Scientist: One lysine stands out at this site, projecting from a helix toward a cluster of acidic antibody side chains. It belongs to our target, a putative bacterial pterin-4-alpha-carbinolamine dehydratase.

The target sequence is: MSDELQSRTCTPCRGDVPPMTKAEAKRQLAQTPAWTLSDDGRCIERSFTFDDFKDAMSFVAKLGELAETEGHHPDICFGWGWARVTWQTKKINGLHDNDFIMAAKTDGLAPT

The starting antibody Fv is: VH: QITLKESGPTLVKPTQTLTLTCTFSGFSLSTIDMAFSWIRQPPGKALEWLASISSRDIKDYNPSLKSRLTVTKDTSKNQVVLTMTNMDPVDTATYYCARTKTMVFAYWGQGTLVTVSS VL: DIQMTQSPSSLSTSVGDRVTITCRASQDIVDEVAWYQQKPGKAPKLLIYDATTLESGVASRFSGSGSGTDFTFTISSLQPEDVATYFCQQDNPRDYTFGQGTKLEIK

The predicted pose of the binder on its target:
Amino acid sequence: MSDELQSRTCTPCRGDVPPMTKAEAKRQLAQTPAWTLSDDGRCIERSFTFDDFKDAMSFVAKLGELAETEGHHPDICFGWGWARVTWQTKKINGLHDNDFIMAAKTDGLAPT
Amino acid sequence: QITLKESGPTLVKPTQTLTLTCTFSGFSLSTIDMAFSWIRQPPGKALEWLASISSRDIKDYNPSLKSRLTVTKDTSKNQVVLTMTNMDPVDTATYYCARTKTMVFAYWGQGTLVTVSS
Amino acid sequence: DIQMTQSPSSLSTSVGDRVTITCRASQDIVDEVAWYQQKPGKAPKLLIYDATTLESGVASRFSGSGSGTDFTFTISSLQPEDVATYFCQQDNPRDYTFGQGTKLEIK
Repeated sequence: MSDELQSRTCTPCRGDVPPMTKAEAKRQLAQTPAWTLSDDGRCIERSFTFDDFKDAMSFVAKLGELAETEGHHPDICFGWGWARVTWQTKKINGLHDNDFIMAAKTDGLAPT
Repeated sequence: QITLKESGPTLVKPTQTLTLTCTFSGFSLSTIDMAFSWIRQPPGKALEWLASISSRDIKDYNPSLKSRLTVTKDTSKNQVVLTMTNMDPVDTATYYCARTKTMVFAYWGQGTLVTVSS
Repeated sequence: DIQMTQSPSSLSTSVGDRVTITCRASQDIVDEVAWYQQKPGKAPKLLIYDATTLESGVASRFSGSGSGTDFTFTISSLQPEDVATYFCQQDNPRDYTFGQGTKLEIK
């Protein structure tokens, strides 16, 4: 389902691009159904579970390398057996195509 | 379940600054990506959104009132605080706090009437 | 800023009747409409979001329809406890605006 998004690359976001509306974000979330729109509509988030801290940290490291490669970076919290990843385009204080591209690539990194 | 309660003064004089506190129970601001809003309703009139704040400290203000409004949070106390400067009799209203879920106001406090008069 | 024009401003009808309230947005907002009930002396309660989706725990006699600029809120069979003012709200863009309300009374 998200293979099309996973194959895309991030493009630089202009600062004058309006952030996605709720309706636009909902359409994109159909391609990344495990991700949740934030209450203020400005970001998407997914929680991941792992067996232990080492596996969580390994996932976060892979995500960090992906973010550096694509030039688009998430907010990440993690601990023993869990990670929580948030995508947003800070330049526009909201959501952009890049956030959904990265959400799909993030899903591809998780074991399951 | 989730409850929200507004607290603060019920009578304010013109030009004074209003500070209202919304206290939440049934969840913690520190562990959930949530947004909270302040909405007011003058007697017999429509609702007017004032400001919103997320657990990530992202703030939005009604453009027509932005210069008079400040919204902040205290996650250790499960509180959201609204400050509104230069109060005027036209600002007399019931002030509500609400939990904003995906840009709709899903849970509301009971509201607090603030009267602005000399 | 998006204006929400609600009609009628008041409505008086009988228990068991079908009630219809409309909102018109000043521009296309797709399905970004919510409907609230406010009983006298109480805070608003969310009934419907995204134009048609019923909030959890809300009675099935309430429904919403529409897209674009024209939206309808319906009570299929009015009950005594439905005496309230009803408001629509748009959430697109981040400048939330409300309709002026419809006061619903029972004859």

Colleague: That is Lys22, numbering sequentially along each chain. I call binder residues heavy or light, and the rest are the target's. Lys22 forms salt bridges with light Glu32, Asp50 and Asp91, while a target loop running from Asp39 to Arg42 meets the heavy chain and light Arg94. All structures and outcomes here are computed predictions, so real binding may differ.

Scientist: With the starting design as the baseline, what does light E32R do in CDR-L1?

Colleague: The modelled interface deteriorates sharply. Besides pairing with Lys22, light Glu32 lies against Ala23 and hydrogen-bonds to its backbone. The variant has no reliable predicted arrangement, but a positive charge beside Lys22 and Lys26 is plausibly repelled.

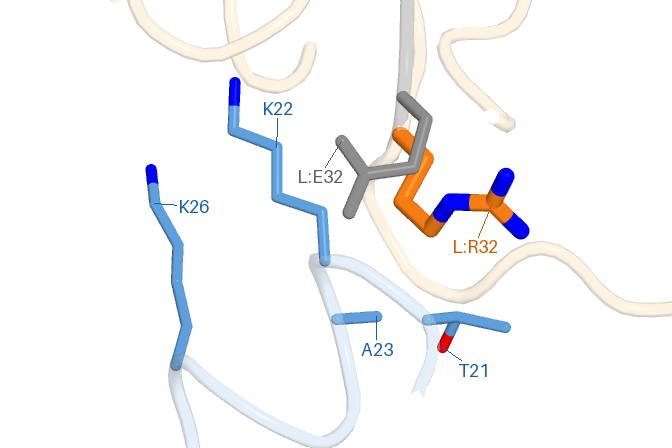
Light E32R is shown near target Lys22, Ala23 and Lys26, with the old side chain gray, the new one orange and target residues blue. The close-ups each come from a single predicted structure, whose polar contacts are dashed; the text counts only contacts that most of the models share.

Scientist: What about heavy M34R/light R94D, in CDR-H1 and CDR-L3?

Colleague: It brings a large deterioration. Heavy Met34 only grazes Asp39, whereas light Arg94 hydrogen-bonds to the backbone of Asp40 and Gly41 and rests against Arg42 despite their shared charge. The new complex is too uncertain to read, and neither mutation can be blamed alone.

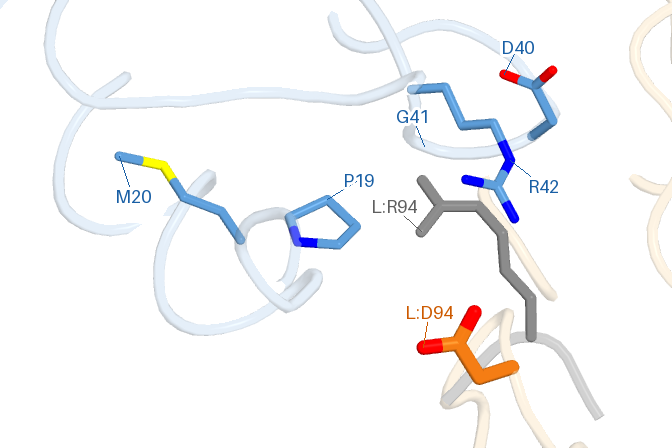
Light R94D is shown with target Asp40, Gly41 and Arg42.

Scientist: And heavy K101R/light R94G?

Colleague: The modelled interface deteriorates. Heavy Lys101, in CDR-H3, hardly reaches Asp39, and arginine preserves its charge. Glycine removes the light Arg94 side chain, which may be the greater cost, though the mutations come together and the new contacts are unresolved.

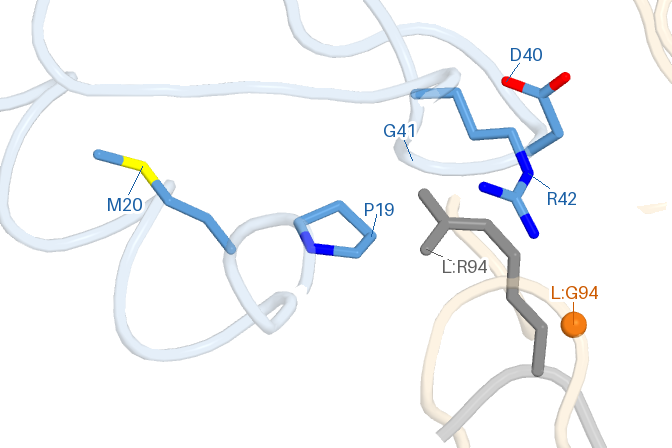
Light R94G appears beside target Asp40, Gly41 and Arg42.

Scientist: How does light N92T fare in CDR-L3?

Colleague: There is little change, so the baseline stays. Threonine gives up the asparagine's contact with Thr21, while light Glu32 gains a hydrogen bond to the Lys22 backbone, perhaps compensating.

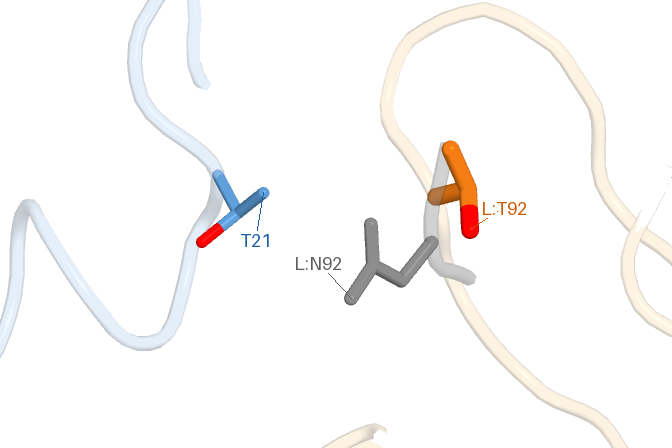
Light N92T is drawn with target Thr21.

Scientist: What happens with heavy R56E, in CDR-H2?

Colleague: The modelled interface deteriorates. The arginine only skims Cys43, Asp75, Thr86 and Gln88, and the variant cannot be placed reliably, so contacts explain little. Glutamate may be unwelcome near acidic Asp75.

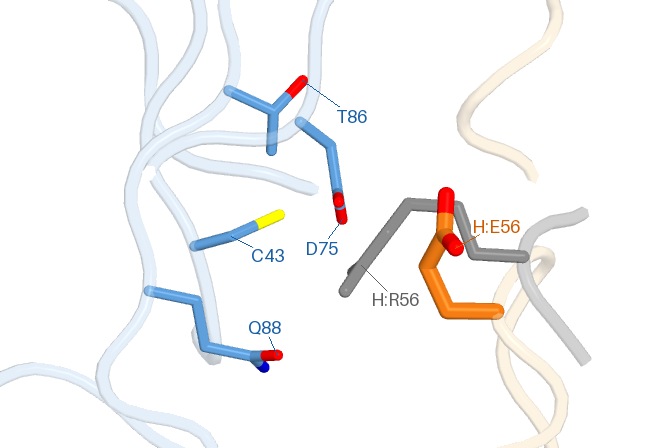
Heavy R56E is shown near target Cys43, Asp75, Thr86 and Gln88.

Scientist: And heavy I58N, in the same loop?

Colleague: The modelled interface improves, and this variant becomes the baseline. Both side chains lie against Arg42, and the backbone of heavy Thr102 gains a hydrogen bond to Asp39. A polar amide probably suits these charged surroundings better than a hydrocarbon.

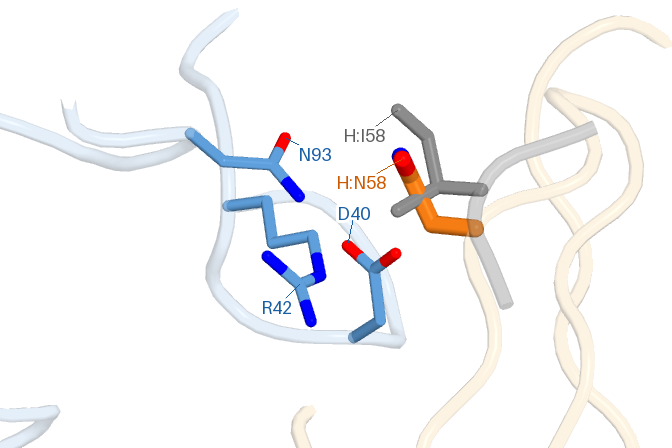
Heavy I58N appears with target Asp40, Arg42 and Asn93.

Scientist: From that baseline, what does light E32I/R94D do?

Colleague: It causes a deterioration. Light Ile32 touches Lys22, Ala23 and Lys26 but lacks the glutamate's hydrogen bonds to the target backbone. Light Asp94 trades its predecessor's bonds to Asp40 and Gly41 for a salt bridge with Arg42, and heavy Thr102 loses its backbone pairing with Asp39. The new contacts apparently cannot repay those losses.

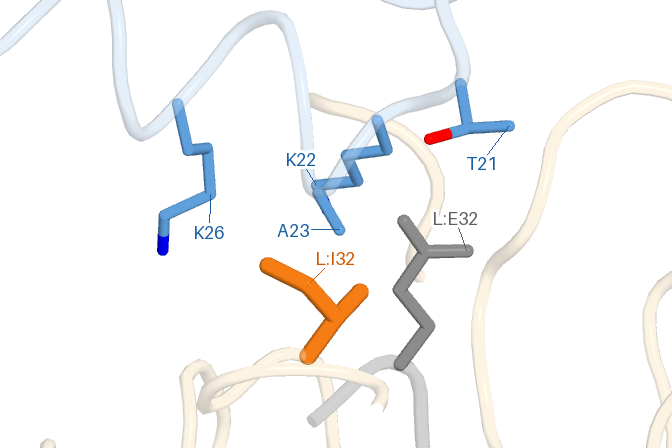
Light E32I is drawn beside target Lys22, Ala23 and Lys26.

Scientist: What about heavy D60W/M103L, in CDR-H2 and CDR-H3?

Colleague: The modelled interface deteriorates greatly. Leucine keeps the methionine's contacts with Lys22, Asp39, Asp40 and Gly41. Tryptophan leans on Asp40, but the aspartate's salt bridge to Arg42 is gone, as are hydrogen bonds elsewhere to Asp39 and Asp40. That points toward heavy D60W without isolating it.

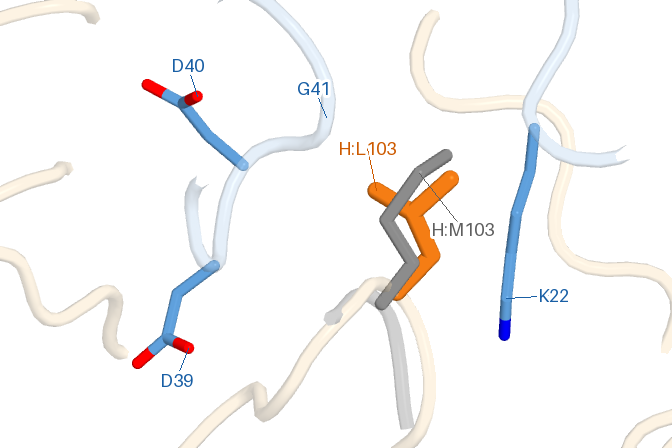
Heavy M103L is shown among target Lys22, Asp39, Asp40 and Gly41.

Scientist: And two aromatic residues, heavy R56F/T100Y?

Colleague: The deterioration is severe. In this baseline heavy Arg56 rests on Cys43 and forms a salt bridge with Glu45, which phenylalanine cannot do. Heavy Thr100, in CDR-H3, only brushes Asp39. Either the lost charge or the added bulk could matter, and there is no dependable structure to decide.

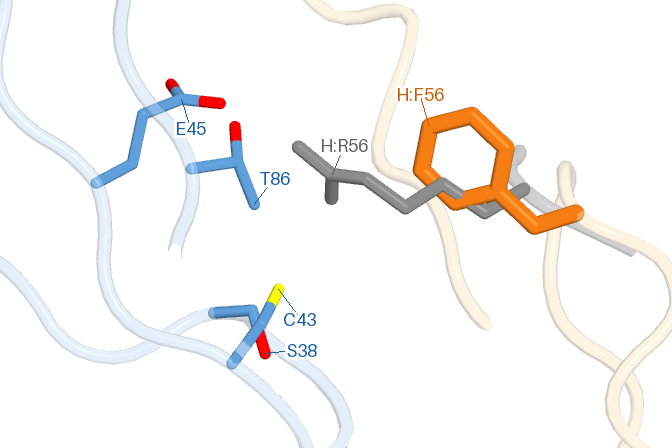
Heavy R56F appears near target Ser38, Cys43 and Glu45.

Scientist: How does heavy M103F/light R94Y come out?

Colleague: The modelled interface deteriorates steeply, leaving the new contacts uncertain. Flexible heavy Met103 fits among Lys22, Asp40 and Gly41, where a rigid ring might not. Light Arg94 grips the same target loop, so both mutations may contribute.

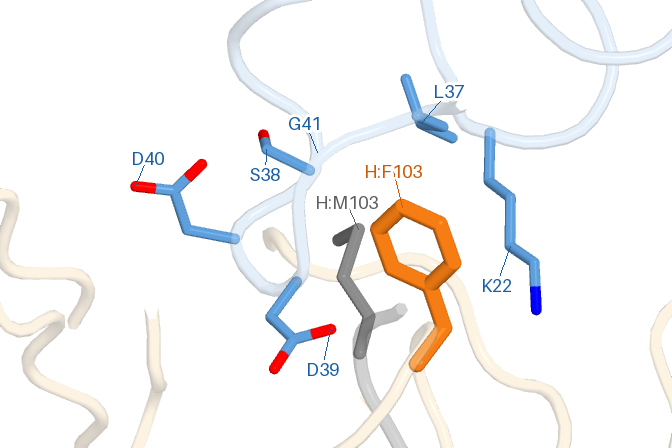
Heavy M103F is drawn with target Lys22, Asp39, Asp40 and Gly41.

Scientist: What does heavy V104E do in CDR-H3?

Colleague: It makes the modelled interface deteriorate. Valine scarcely meets Lys22 and glutamate forms a salt bridge with it, but heavy Thr102 loses a hydrogen bond to Asp39. Lys22 already has acidic partners, so another may not cover the cost of shedding its water.

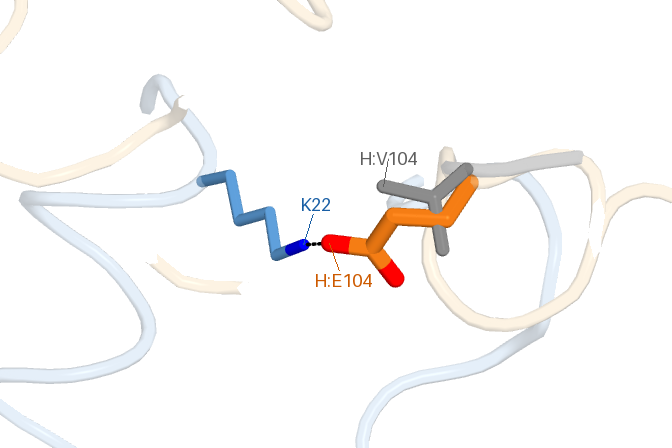
Heavy V104E is shown beside target Lys22.

Scientist: And light R94Y alone?

Colleague: The modelled interface deteriorates, though less than with heavy M103F included, suggesting that phenylalanine adds its own harm. Tyrosine contacts Pro19 and Arg42 and still bonds to the Gly41 backbone, but the bond to Asp40 disappears and light Asn92 leaves Thr21. Arginine's several hydrogen-bond donors seem better matched to this loop.

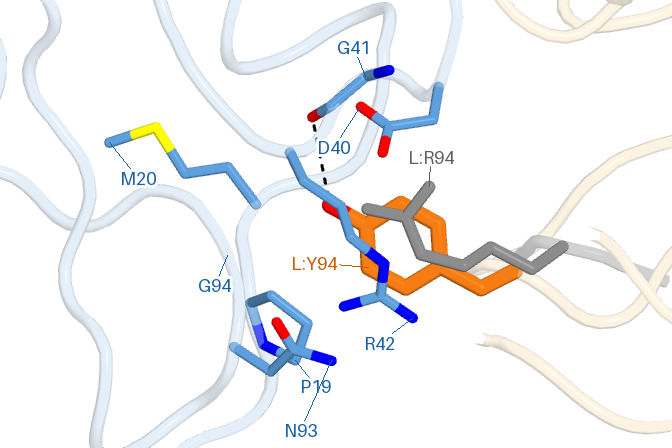
Light R94Y appears with target Pro19, Asp40, Gly41 and Arg42.

Scientist: What about heavy D33N, in CDR-H1?

Colleague: The modelled interface holds level, and the mutation is not kept. Asparagine retains contact with Ser38, removes a like charge near Asp39 and hydrogen-bonds to Glu45. Meanwhile heavy Arg56 leaves Cys43 and Glu45 to pair with Asp75, so gains and losses may cancel.

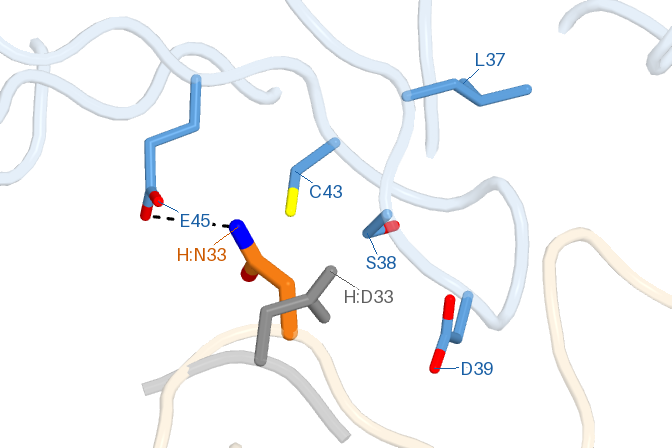
Heavy D33N is drawn near target Ser38, Asp39 and Glu45.

Scientist: And heavy T102Q/light P93T, in CDR-H3 and CDR-L3?

Colleague: The modelled interface improves greatly, and both mutations join the baseline. Heavy Gln102 keeps the same backbone bonds to Lys22 and Asp39, and light Thr93 just grazes Thr21, where proline had no stable contact. Elsewhere, heavy Ser54 meets Asp40, heavy Asn58 bonds to Asn93, and light Glu32 reaches Lys26 while losing its bond to Ala23. The loops may settle differently, but neither mutation can take sole credit.

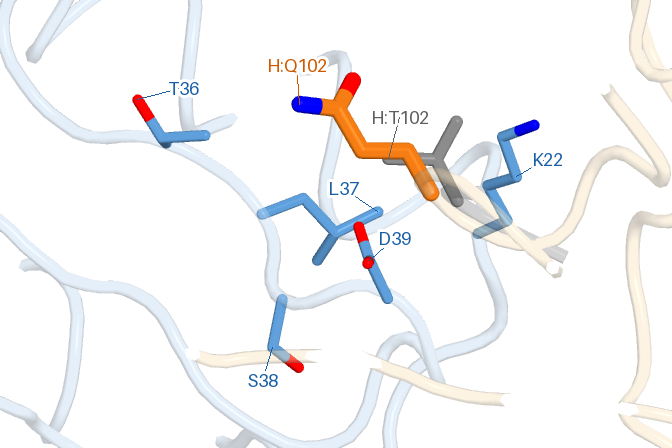
Heavy T102Q is shown with target Lys22, Leu37, Ser38 and Asp39.

Scientist: From there, what does light N92D do?

Colleague: It makes no appreciable difference, so asparagine stays. Light Asn92 now touches Thr21 and hydrogen-bonds to the backbone of Lys22 and Ala23. Aspartate preserves all that and adds a bond to Thr21, but light Asp50 loses its salt bridge with Lys22.

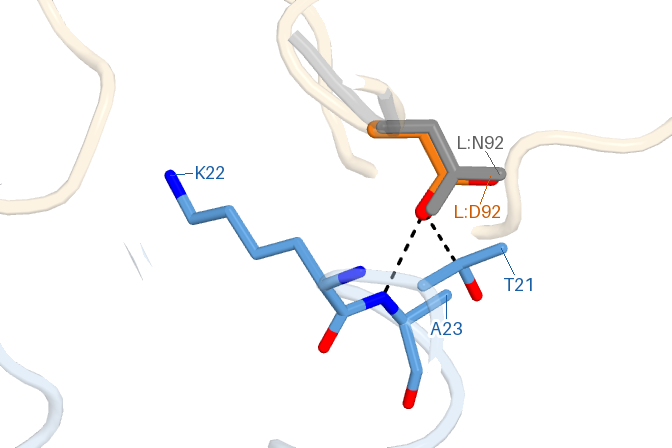
Light N92D appears beside target Thr21, Lys22 and Ala23.

Scientist: And light N92T on this baseline?

Colleague: This time the modelled interface deteriorates. Threonine keeps only the backbone-to-backbone bond with Lys22, and heavy Ser54 leaves Asp40. The same mutation was neutral earlier, probably because the asparagine then had no hydrogen bonds to the target to lose.

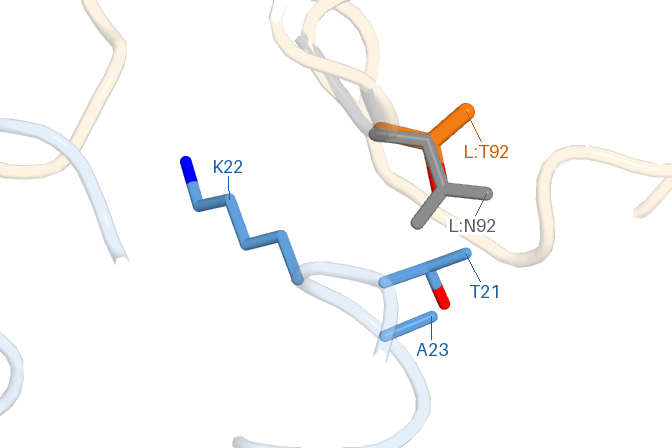
Light N92T is drawn with target Thr21, Lys22 and Ala23.

Scientist: Which design is best overall?

Colleague: The one carrying heavy I58N/T102Q and light P93T. Its interface is predicted with confidence and is much improved over the start.

Its sequence is: VH: QITLKESGPTLVKPTQTLTLTCTFSGFSLSTIDMAFSWIRQPPGKALEWLASISSRDNKDYNPSLKSRLTVTKDTSKNQVVLTMTNMDPVDTATYYCARTKQMVFAYWGQGTLVTVSS VL: DIQMTQSPSSLSTSVGDRVTITCRASQDIVDEVAWYQQKPGKAPKLLIYDATTLESGVASRFSGSGSGTDFTFTISSLQPEDVATYFCQQDNTRDYTFGQGTKLEIK

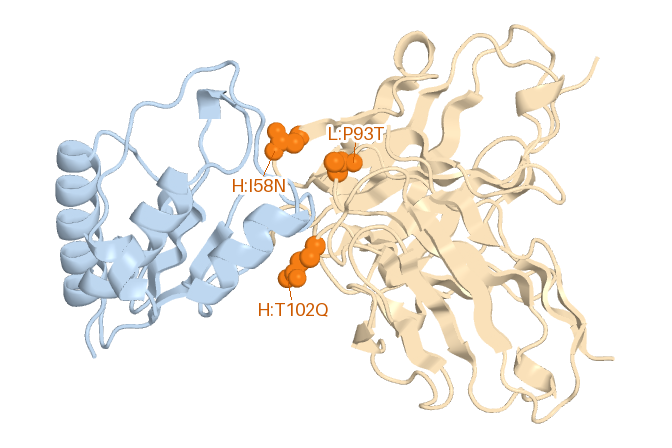
The whole final complex shows the target in pale blue and the binder in pale orange, with side chains that differ from the start as orange spheres.

Scientist: So what does this target want from a binder?

Colleague: The predictions favor acidic side chains at light 31, 32, 50 and 91 around Lys22 and Lys26, with asparagine or aspartate at light 92 bonding to the helix backbone. Along the target loop, they favor heavy Arg99 opposite Asp39, heavy Asp60 and polar heavy Asn58 by Arg42, and light Arg94 reaching the Asp40 backbone. Heavy 102 and 103 hold Asp39 through their backbones, with methionine at 103 supplying flexible packing and glutamine at 102 favored together with light Thr93. Heavy Arg56 suits the acidic edge at Glu45.

They disfavor a positive charge at light 32, an acid at heavy 56 or 104, and probably a ring at heavy 103. Every variant replacing light Arg94 also fares worse. In these models, a new salt bridge is a poor trade when hydrogen bonds involving the backbone are lost with it.